# Fitting a nanobody to an acidic surface of adrenodoxin

The surface covered by this nanobody lay on adrenodoxin from the house dust mite *Dermatophagoides farinae*. It comprised a helical stretch in which aspartates mingled with hydrophobic side chains, together with neighbouring loops and a little strand.

Target sequence: MNNDNNGQIRQVKLASDKNKQKPKPNLKVTFELDDGRELIGKACDGDTLLDVVLNNELDLDGFGACEGTLACSTCHLVFKQNDFDRIPNKITDEEMDMLDLAYGLTETSRLGCQIYMTKEFDGLRVKVPPAVNDVRLR

Starting nanobody: QVQLQESGGGLVQPGGSLRLSCAASGSIASLSSVGWYRQPPGKQREWVATIFGNGVKRYADSVKGRFAISRDNAKNTVYLQMNDLKPEDTAVYYCNARLGGAKSWGQGTQVTVSS

Structure prediction before any mutation:
Amino acid sequence: MNNDNNGQIRQVKLASDKNKQKPKPNLKVTFELDDGRELIGKACDGDTLLDVVLNNELDLDGFGACEGTLACSTCHLVFKQNDFDRIPNKITDEEMDMLDLAYGLTETSRLGCQIYMTKEFDGLRVKVPPAVNDVRLR
Amino acid sequence: QVQLQESGGGLVQPGGSLRLSCAASGSIASLSSVGWYRQPPGKQREWVATIFGNGVKRYADSVKGRFAISRDNAKNTVYLQMNDLKPEDTAVYYCNARLGGAKSWGQGTQVTVSS
Repeated sequence: MNNDNNGQIRQVKLASDKNKQKPKPNLKVTFELDDGRELIGKACDGDTLLDVVLNNELDLDGFGACEGTLACSTCHLVFKQNDFDRIPNKITDEEMDMLDLAYGLTETSRLGCQIYMTKEFDGLRVKVPPAVNDVRLR
Repeated sequence: QVQLQESGGGLVQPGGSLRLSCAASGSIASLSSVGWYRQPPGKQREWVATIFGNGVKRYADSVKGRFAISRDNAKNTVYLQMNDLKPEDTAVYYCNARLGGAKSWGQGTQVTVSS
């Protein structure tokens, strides 16, 4: 990586990431907040729901604090039962351990960093728990 | 600090039922989930079911509709009701609880499903 100061490092990283950049996002996800607000994000196929929050700069303070490394539960999302049942990847012990720390855990809870957008999920609506806090942070 | 003891295993015919108990000694009042795992002969331990501190229940696909997890907080005991047992359910069953980020495991109870 051939860089000078922060500006060239950022541009080189963006350029070296062009092969990983997705096409224009064409899938829609709605994040429903407990105060009645809805935040809409656009996704590419293969984005996680955490990626959607970050890439669209959605106003979800504290969401995804561990940046998808399964070291926290702050990307906790609640799904409708039908959508939950359609999630193709099985929950792992590691995700379950982190979900055990989630405030407001439900039977249809998953961590957003583990859920991938696909064409079949276009228009997905998920609920954001009232406090995306980890019980260890209390 | 928390010690766990499983009981209720045994030999049962296919289609039969057993209820496993996971009794805790010491304090289990903190926010802990309790899970059941099993280790079939010659295989790695696999997750079966979990009851979370708030009462939410999750099951492995292989046992959904046949097993039911429940908790009696007054007795510090978690139960696994196992119905319609199959030979592939043969395993040593362990309960596990989390307390303050640390896992506690019981000693295991043998379940054998054979005609």

Residues are numbered sequentially along each chain, rather than by an antibody convention. All structures and outcomes described here were computed, and none was measured.

In the starting model, the binder's CDR2 lay across target residues Met96, Asp100 and Leu105 to Glu107, while its CDR3 formed salt bridges with Asp97 and Asp100. Each design introduced one mutation into the best design so far.

## 1. R98Y

Under R98Y, the predicted interface became weaker. Arg98, in the binder's CDR3, had paired with target Asp97 and Asp100, whereas the tyrosine variant could not be placed reliably. A bulky aromatic ring may have fitted poorly beside these carboxylates. The starting design was retained.

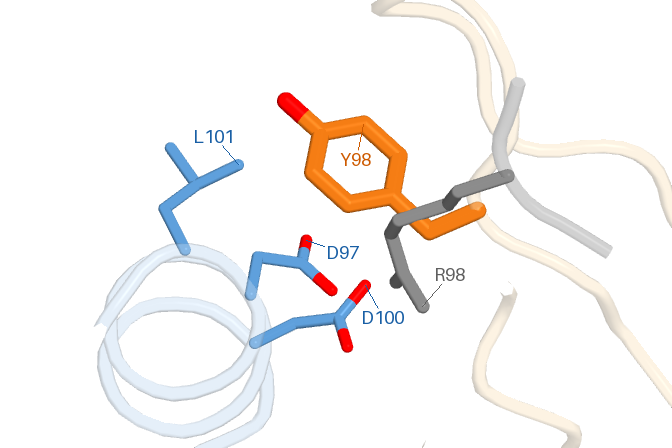
R98Y is shown with the old side chain in gray, the new one in orange, and target Asp97, Asp100 and Leu101 in blue. Here and below, any dashes link polar atoms that lie close in one sampled model; the text counts only contacts that most of the models share.

## 2. R58N

The model indicated that R58N would probably compromise binding severely. In CDR2, Arg58 had rested against target Phe84 and hydrogen-bonded to the backbone of Ser109. No dependable pose emerged for the variant, but a short, polar amide was plausibly a poor partner for this partly hydrophobic patch. The mutation was discarded.

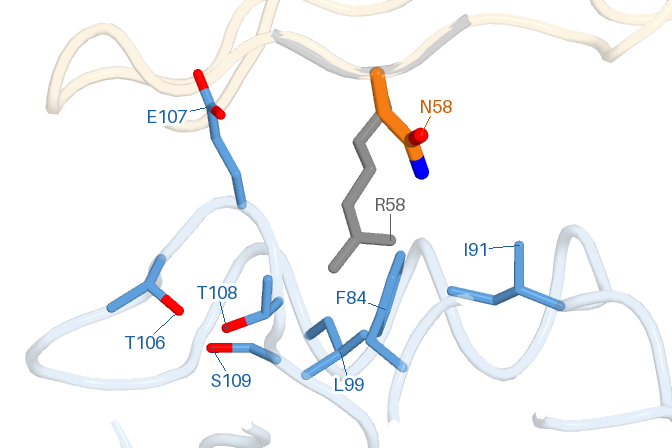
R58N is laid onto the earlier design's pose, near target Phe84, Ile91 and Ser109.

## 3. R58M

Variant R58M had much higher predicted affinity than the starting design. Methionine gave up arginine's contacts with target Phe84 and the Ser109 backbone, and only grazed Ile91, Leu99, Thr106, Glu107 and Ser109. Elsewhere, binder Val56 gained packing against target Leu105, and binder Arg98 lost its bridge to Asp100.

A flexible, nonpolar chain may have suited these surroundings, although such light contacts did not explain so large a gain. R58M was carried forward.

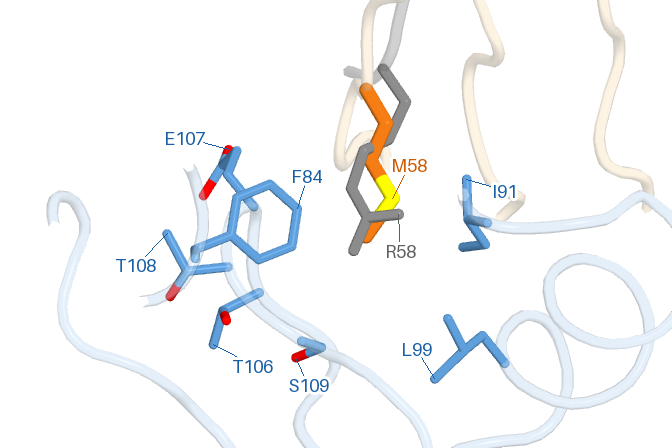
R58M is shown among target residues including Phe84, Ile91, Leu99 and Ser109.

## 4. F52L

According to the structural model, F52L greatly decreased binding. The ring of Phe52, in CDR2, had packed against target Met96, Asp100 and Leu105. The variant's placement was uncertain, but leucine probably offered too little surface to span the same site. Phenylalanine was kept.

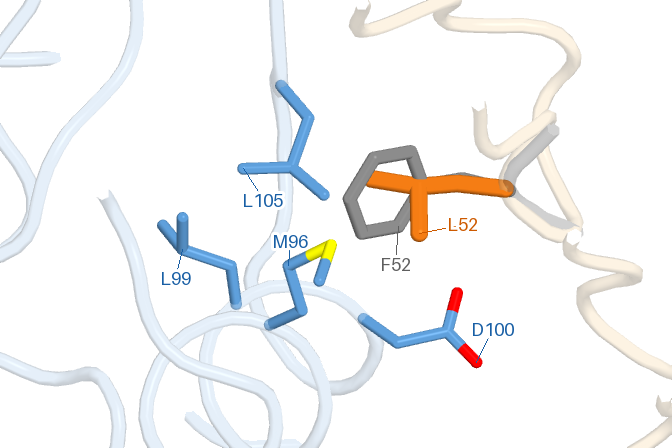
F52L is shown beside target Met96, Leu99, Asp100 and Leu105.

## 5. R98D

With R98D, computed binding came out far weaker than for the best design so far. Binder Arg98 had both packed against target Asp97 and formed a salt bridge with it. Aspartate yielded no trustworthy pose, possibly because its negative charge was repelled by the acidic helix. It was not adopted.

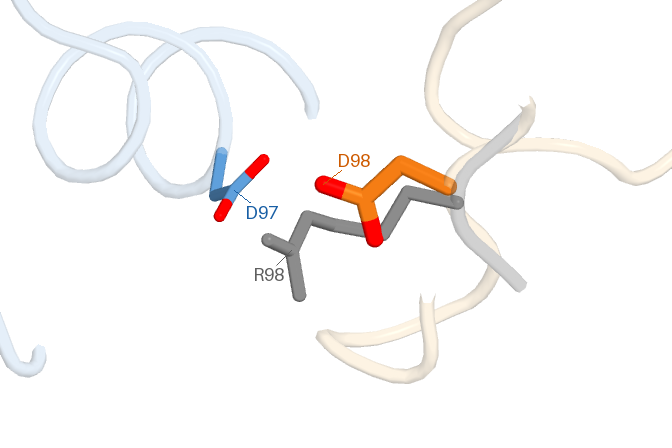
R98D is overlaid on the earlier design's pose, next to target Asp97.

## 6. V56L

V56L seemed to hurt predicted binding badly. Val56, in CDR2, had lain against the target loop of Leu105, Thr106 and Glu107, and the leucine variant could not be positioned with confidence. Since both side chains are hydrophobic, the likelier difficulty was leucine's extra length or different branching. Valine remained.

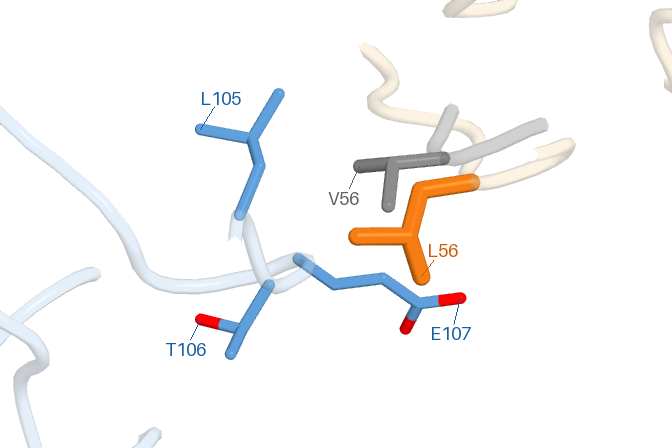
V56L is shown against target Leu105, Thr106 and Glu107.

## 7. F52E

Under F52E, the modelled interface became much weaker. The packing of binder Phe52 on target Met96, Asp100 and Leu105 gave way to an uncertain arrangement. Glutamate would presumably have brought a charge between hydrophobic groups and close to another carboxylate. The mutation was dropped.

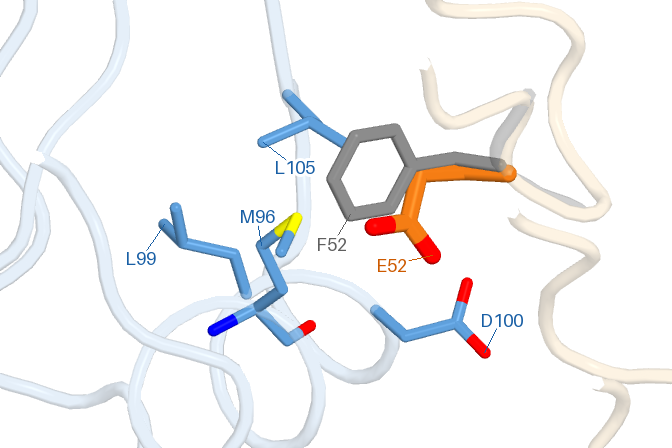
F52E is laid onto the earlier design's pose, with target Met96, Leu99, Asp100 and Leu105.

## 8. G53S

The prediction for G53S was that binding would probably improve. Gly53, in CDR2, had made only glancing contact with target Asp100. Serine hydrogen-bonded to that residue through both its backbone and its side chain, suggesting that a small hydroxyl group was well placed to engage the aspartate. G53S joined R58M in the best design so far.

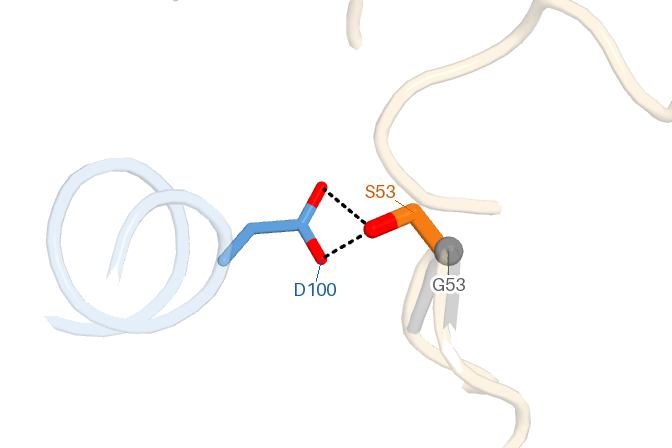
G53S is shown next to target Asp100.

## 9. S32A

Variant S32A had a predicted affinity similar to that of the best design so far. Ser32, in CDR1, had only brushed target Asp100. Alanine made no persistent contact, while neighbouring binder Ser33 gained a hydrogen bond to Asp100. The hydroxyl at position 32 thus appeared dispensable, but the mutation was not carried forward.

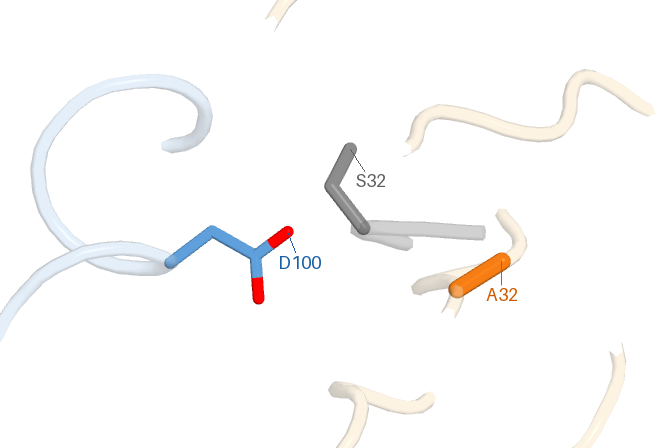
S32A is shown near target Asp100.

## 10. V56Q

In the structural model, V56Q sharply decreased binding. Binder Val56 had packed along target Leu105, Thr106 and Glu107, whereas glutamine gave no reliable pose. A polar and a nonpolar replacement had now both fared poorly, which suggested that this loop favored valine's compact shape. Valine was again kept.

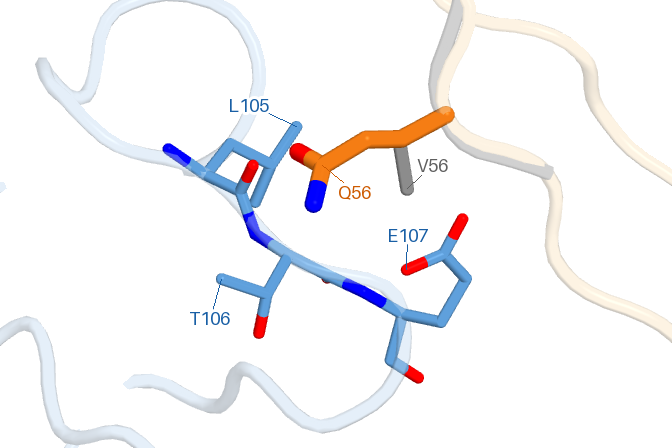
V56Q is superimposed on the earlier design's pose, beside target Leu105, Thr106 and Glu107.

## 11. F52N

With F52N, predicted binding came out far weaker. The variant had no convincing arrangement to replace the packing of binder Phe52 on target Met96, Asp100 and Leu105. Because asparagine is neutral, losing the ring appeared costly even without an added charge. The mutation was rejected.

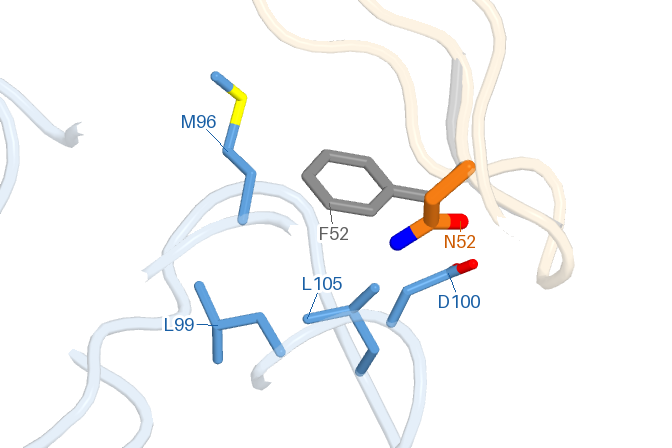
F52N is laid onto the earlier design's pose, near target Met96, Leu99, Asp100 and Leu105.

## 12. F52L

F52L, now made in the presence of Ser53, again seemed very harmful to modelled binding. Binder Leu52 packed against target Asp100 and Leu105 but lacked phenylalanine's contact with Met96. Binder Met58 picked up packing on Met96, apparently without compensating. Hydrophobic character alone seemed insufficient, and Phe52 stayed.

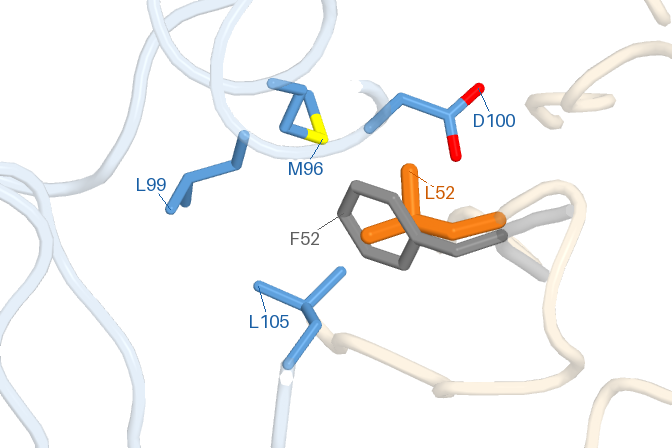
F52L is shown with target Met96, Leu99, Asp100 and Leu105.

## 13. F52G

Under F52G, the computed interface became far weaker. Glycine kept none of the ring's steady contacts, and the binder shifted. Its Tyr37 lost a hydrogen bond to target Asp93, and its Ser53 lost its hydrogen bonding to Asp100.

In the new pose, binder Met58 packed on target Met96 and Leu105, and binder Arg98 hydrogen-bonded to the Asp97 backbone. The rearrangement suggested that Phe52 also helped to position the surrounding interface. F52G was discarded.

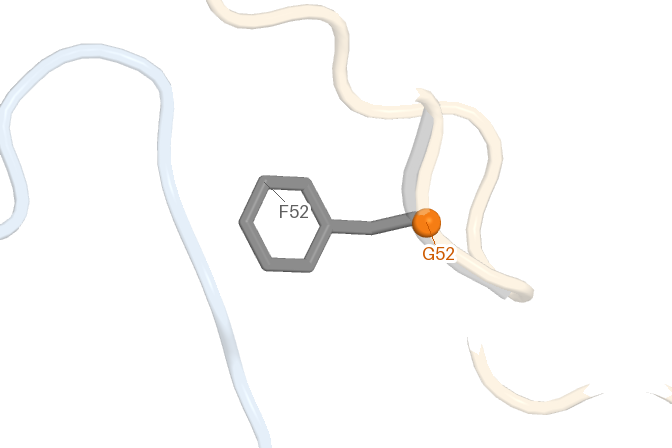
F52G is shown with the old binder laid onto the new pose and no target residue near enough to draw.

## 14. N54W

The model suggested that N54W would probably compromise binding. Asn54, in CDR2, had packed on target Leu105 and hydrogen-bonded to its backbone. Tryptophan found no lasting contact, although binder Phe52 gained packing on target Leu99. The small amide probably matched the loop backbone better than a large indole, and it was retained.

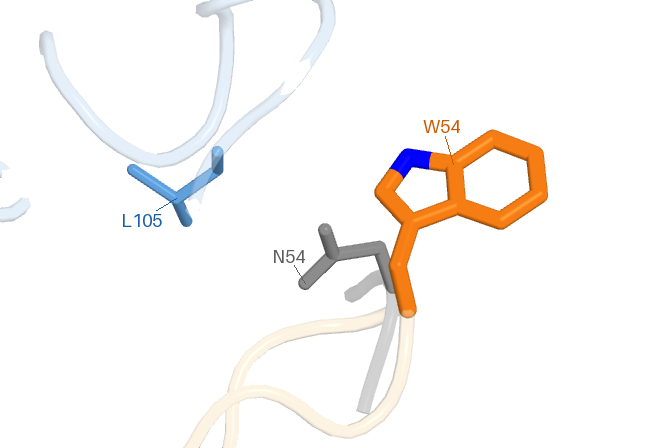
N54W is shown beside target Leu105.

## 15. R98N

Variant R98N had about the same predicted affinity as the best design so far. The salt bridge from binder Arg98 to target Asp97 was reduced to a faint contact, while binder Met58 gained packing on target Phe84. The bridge therefore seemed dispensable in this background, and the earlier losses at position 98 more likely reflected ring bulk and negative charge. Arg98 was left in place.

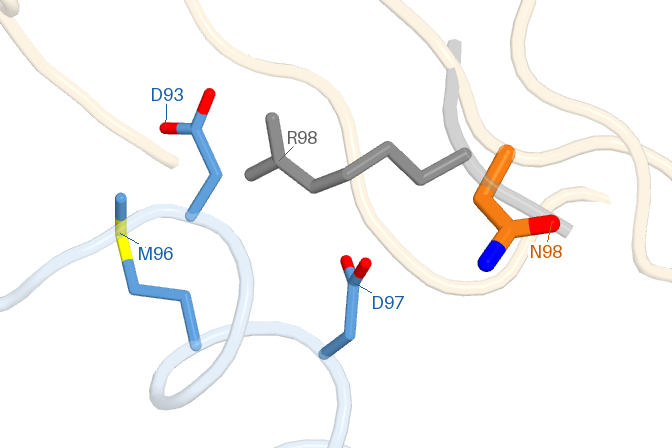
R98N is shown near target Asp93, Met96 and Asp97.

## 16. S33R

According to the structural model, S33R increased binding. Ser33, in CDR1, had scarcely reached target Asp100. Arginine formed salt bridges with Asp93 and Asp97 and packed against Met96 and Asp100. Binder Arg98 also gained a bridge to target Asp93, and binder Met58 settled against target Phe84.

A long aliphatic chain with a positive tip plausibly suited a helix bearing both methionine and aspartates. S33R was carried forward.

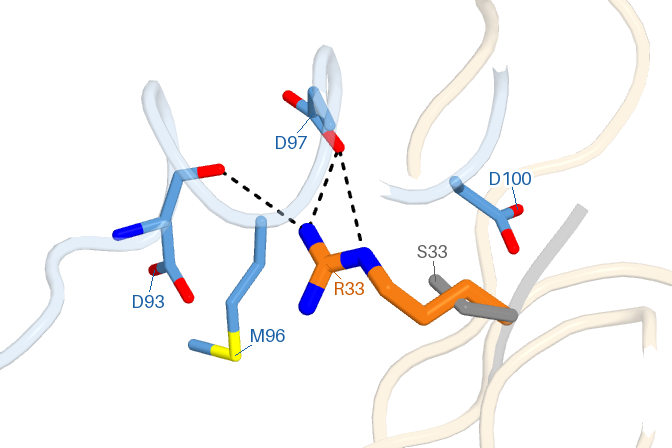
S33R is shown with target Asp93, Met96, Asp97 and Asp100.

## What this target wants from a binder

The best design overall combined R58M, G53S and S33R. Its interface was modelled with confidence, and its predicted binding was far better than that of the starting nanobody.

Final sequence: QVQLQESGGGLVQPGGSLRLSCAASGSIASLSRVGWYRQPPGKQREWVATIFSNGVKMYADSVKGRFAISRDNAKNTVYLQMNDLKPEDTAVYYCNARLGGAKSWGQGTQVTVSS

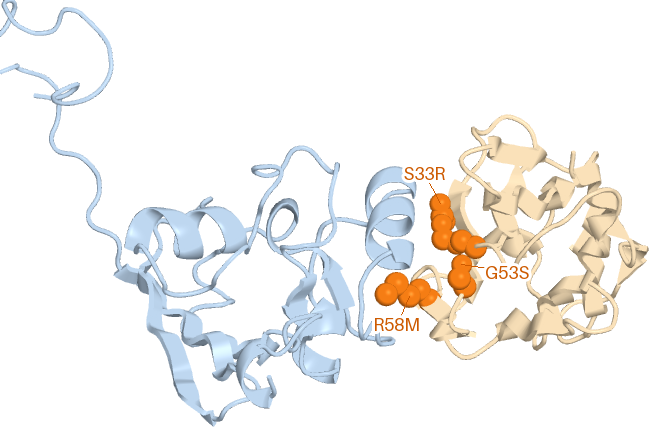
The whole final complex is shown with the target in pale blue, the binder in pale orange and the side chains that differ from the start as orange spheres.

The predictions favored a closely fitted CDR2. Binder position 52 called for the phenylalanine ring across target Met96, Asp100 and Leu105, position 56 for compact valine against the adjoining loop, and position 58 for flexible, nonpolar methionine near target Phe84. Small hydrogen-bonding residues suited positions 53 and 54.

Toward the acidic helix, the models favored arginine at binder position 33, reaching target Asp93 and Asp97, while position 98 accepted arginine or, before S33R was added, asparagine. The framework also made contacts, though these were never varied: Tyr37 with target Asp93, Trp47 with Ile91 and Met96, Thr50 with Met96, and Lys64 with Asp85.

The predictions argued against smaller or polar replacements at binder position 52, longer side chains at 56, tryptophan at 54, asparagine at 58, and tyrosine or aspartate at 98.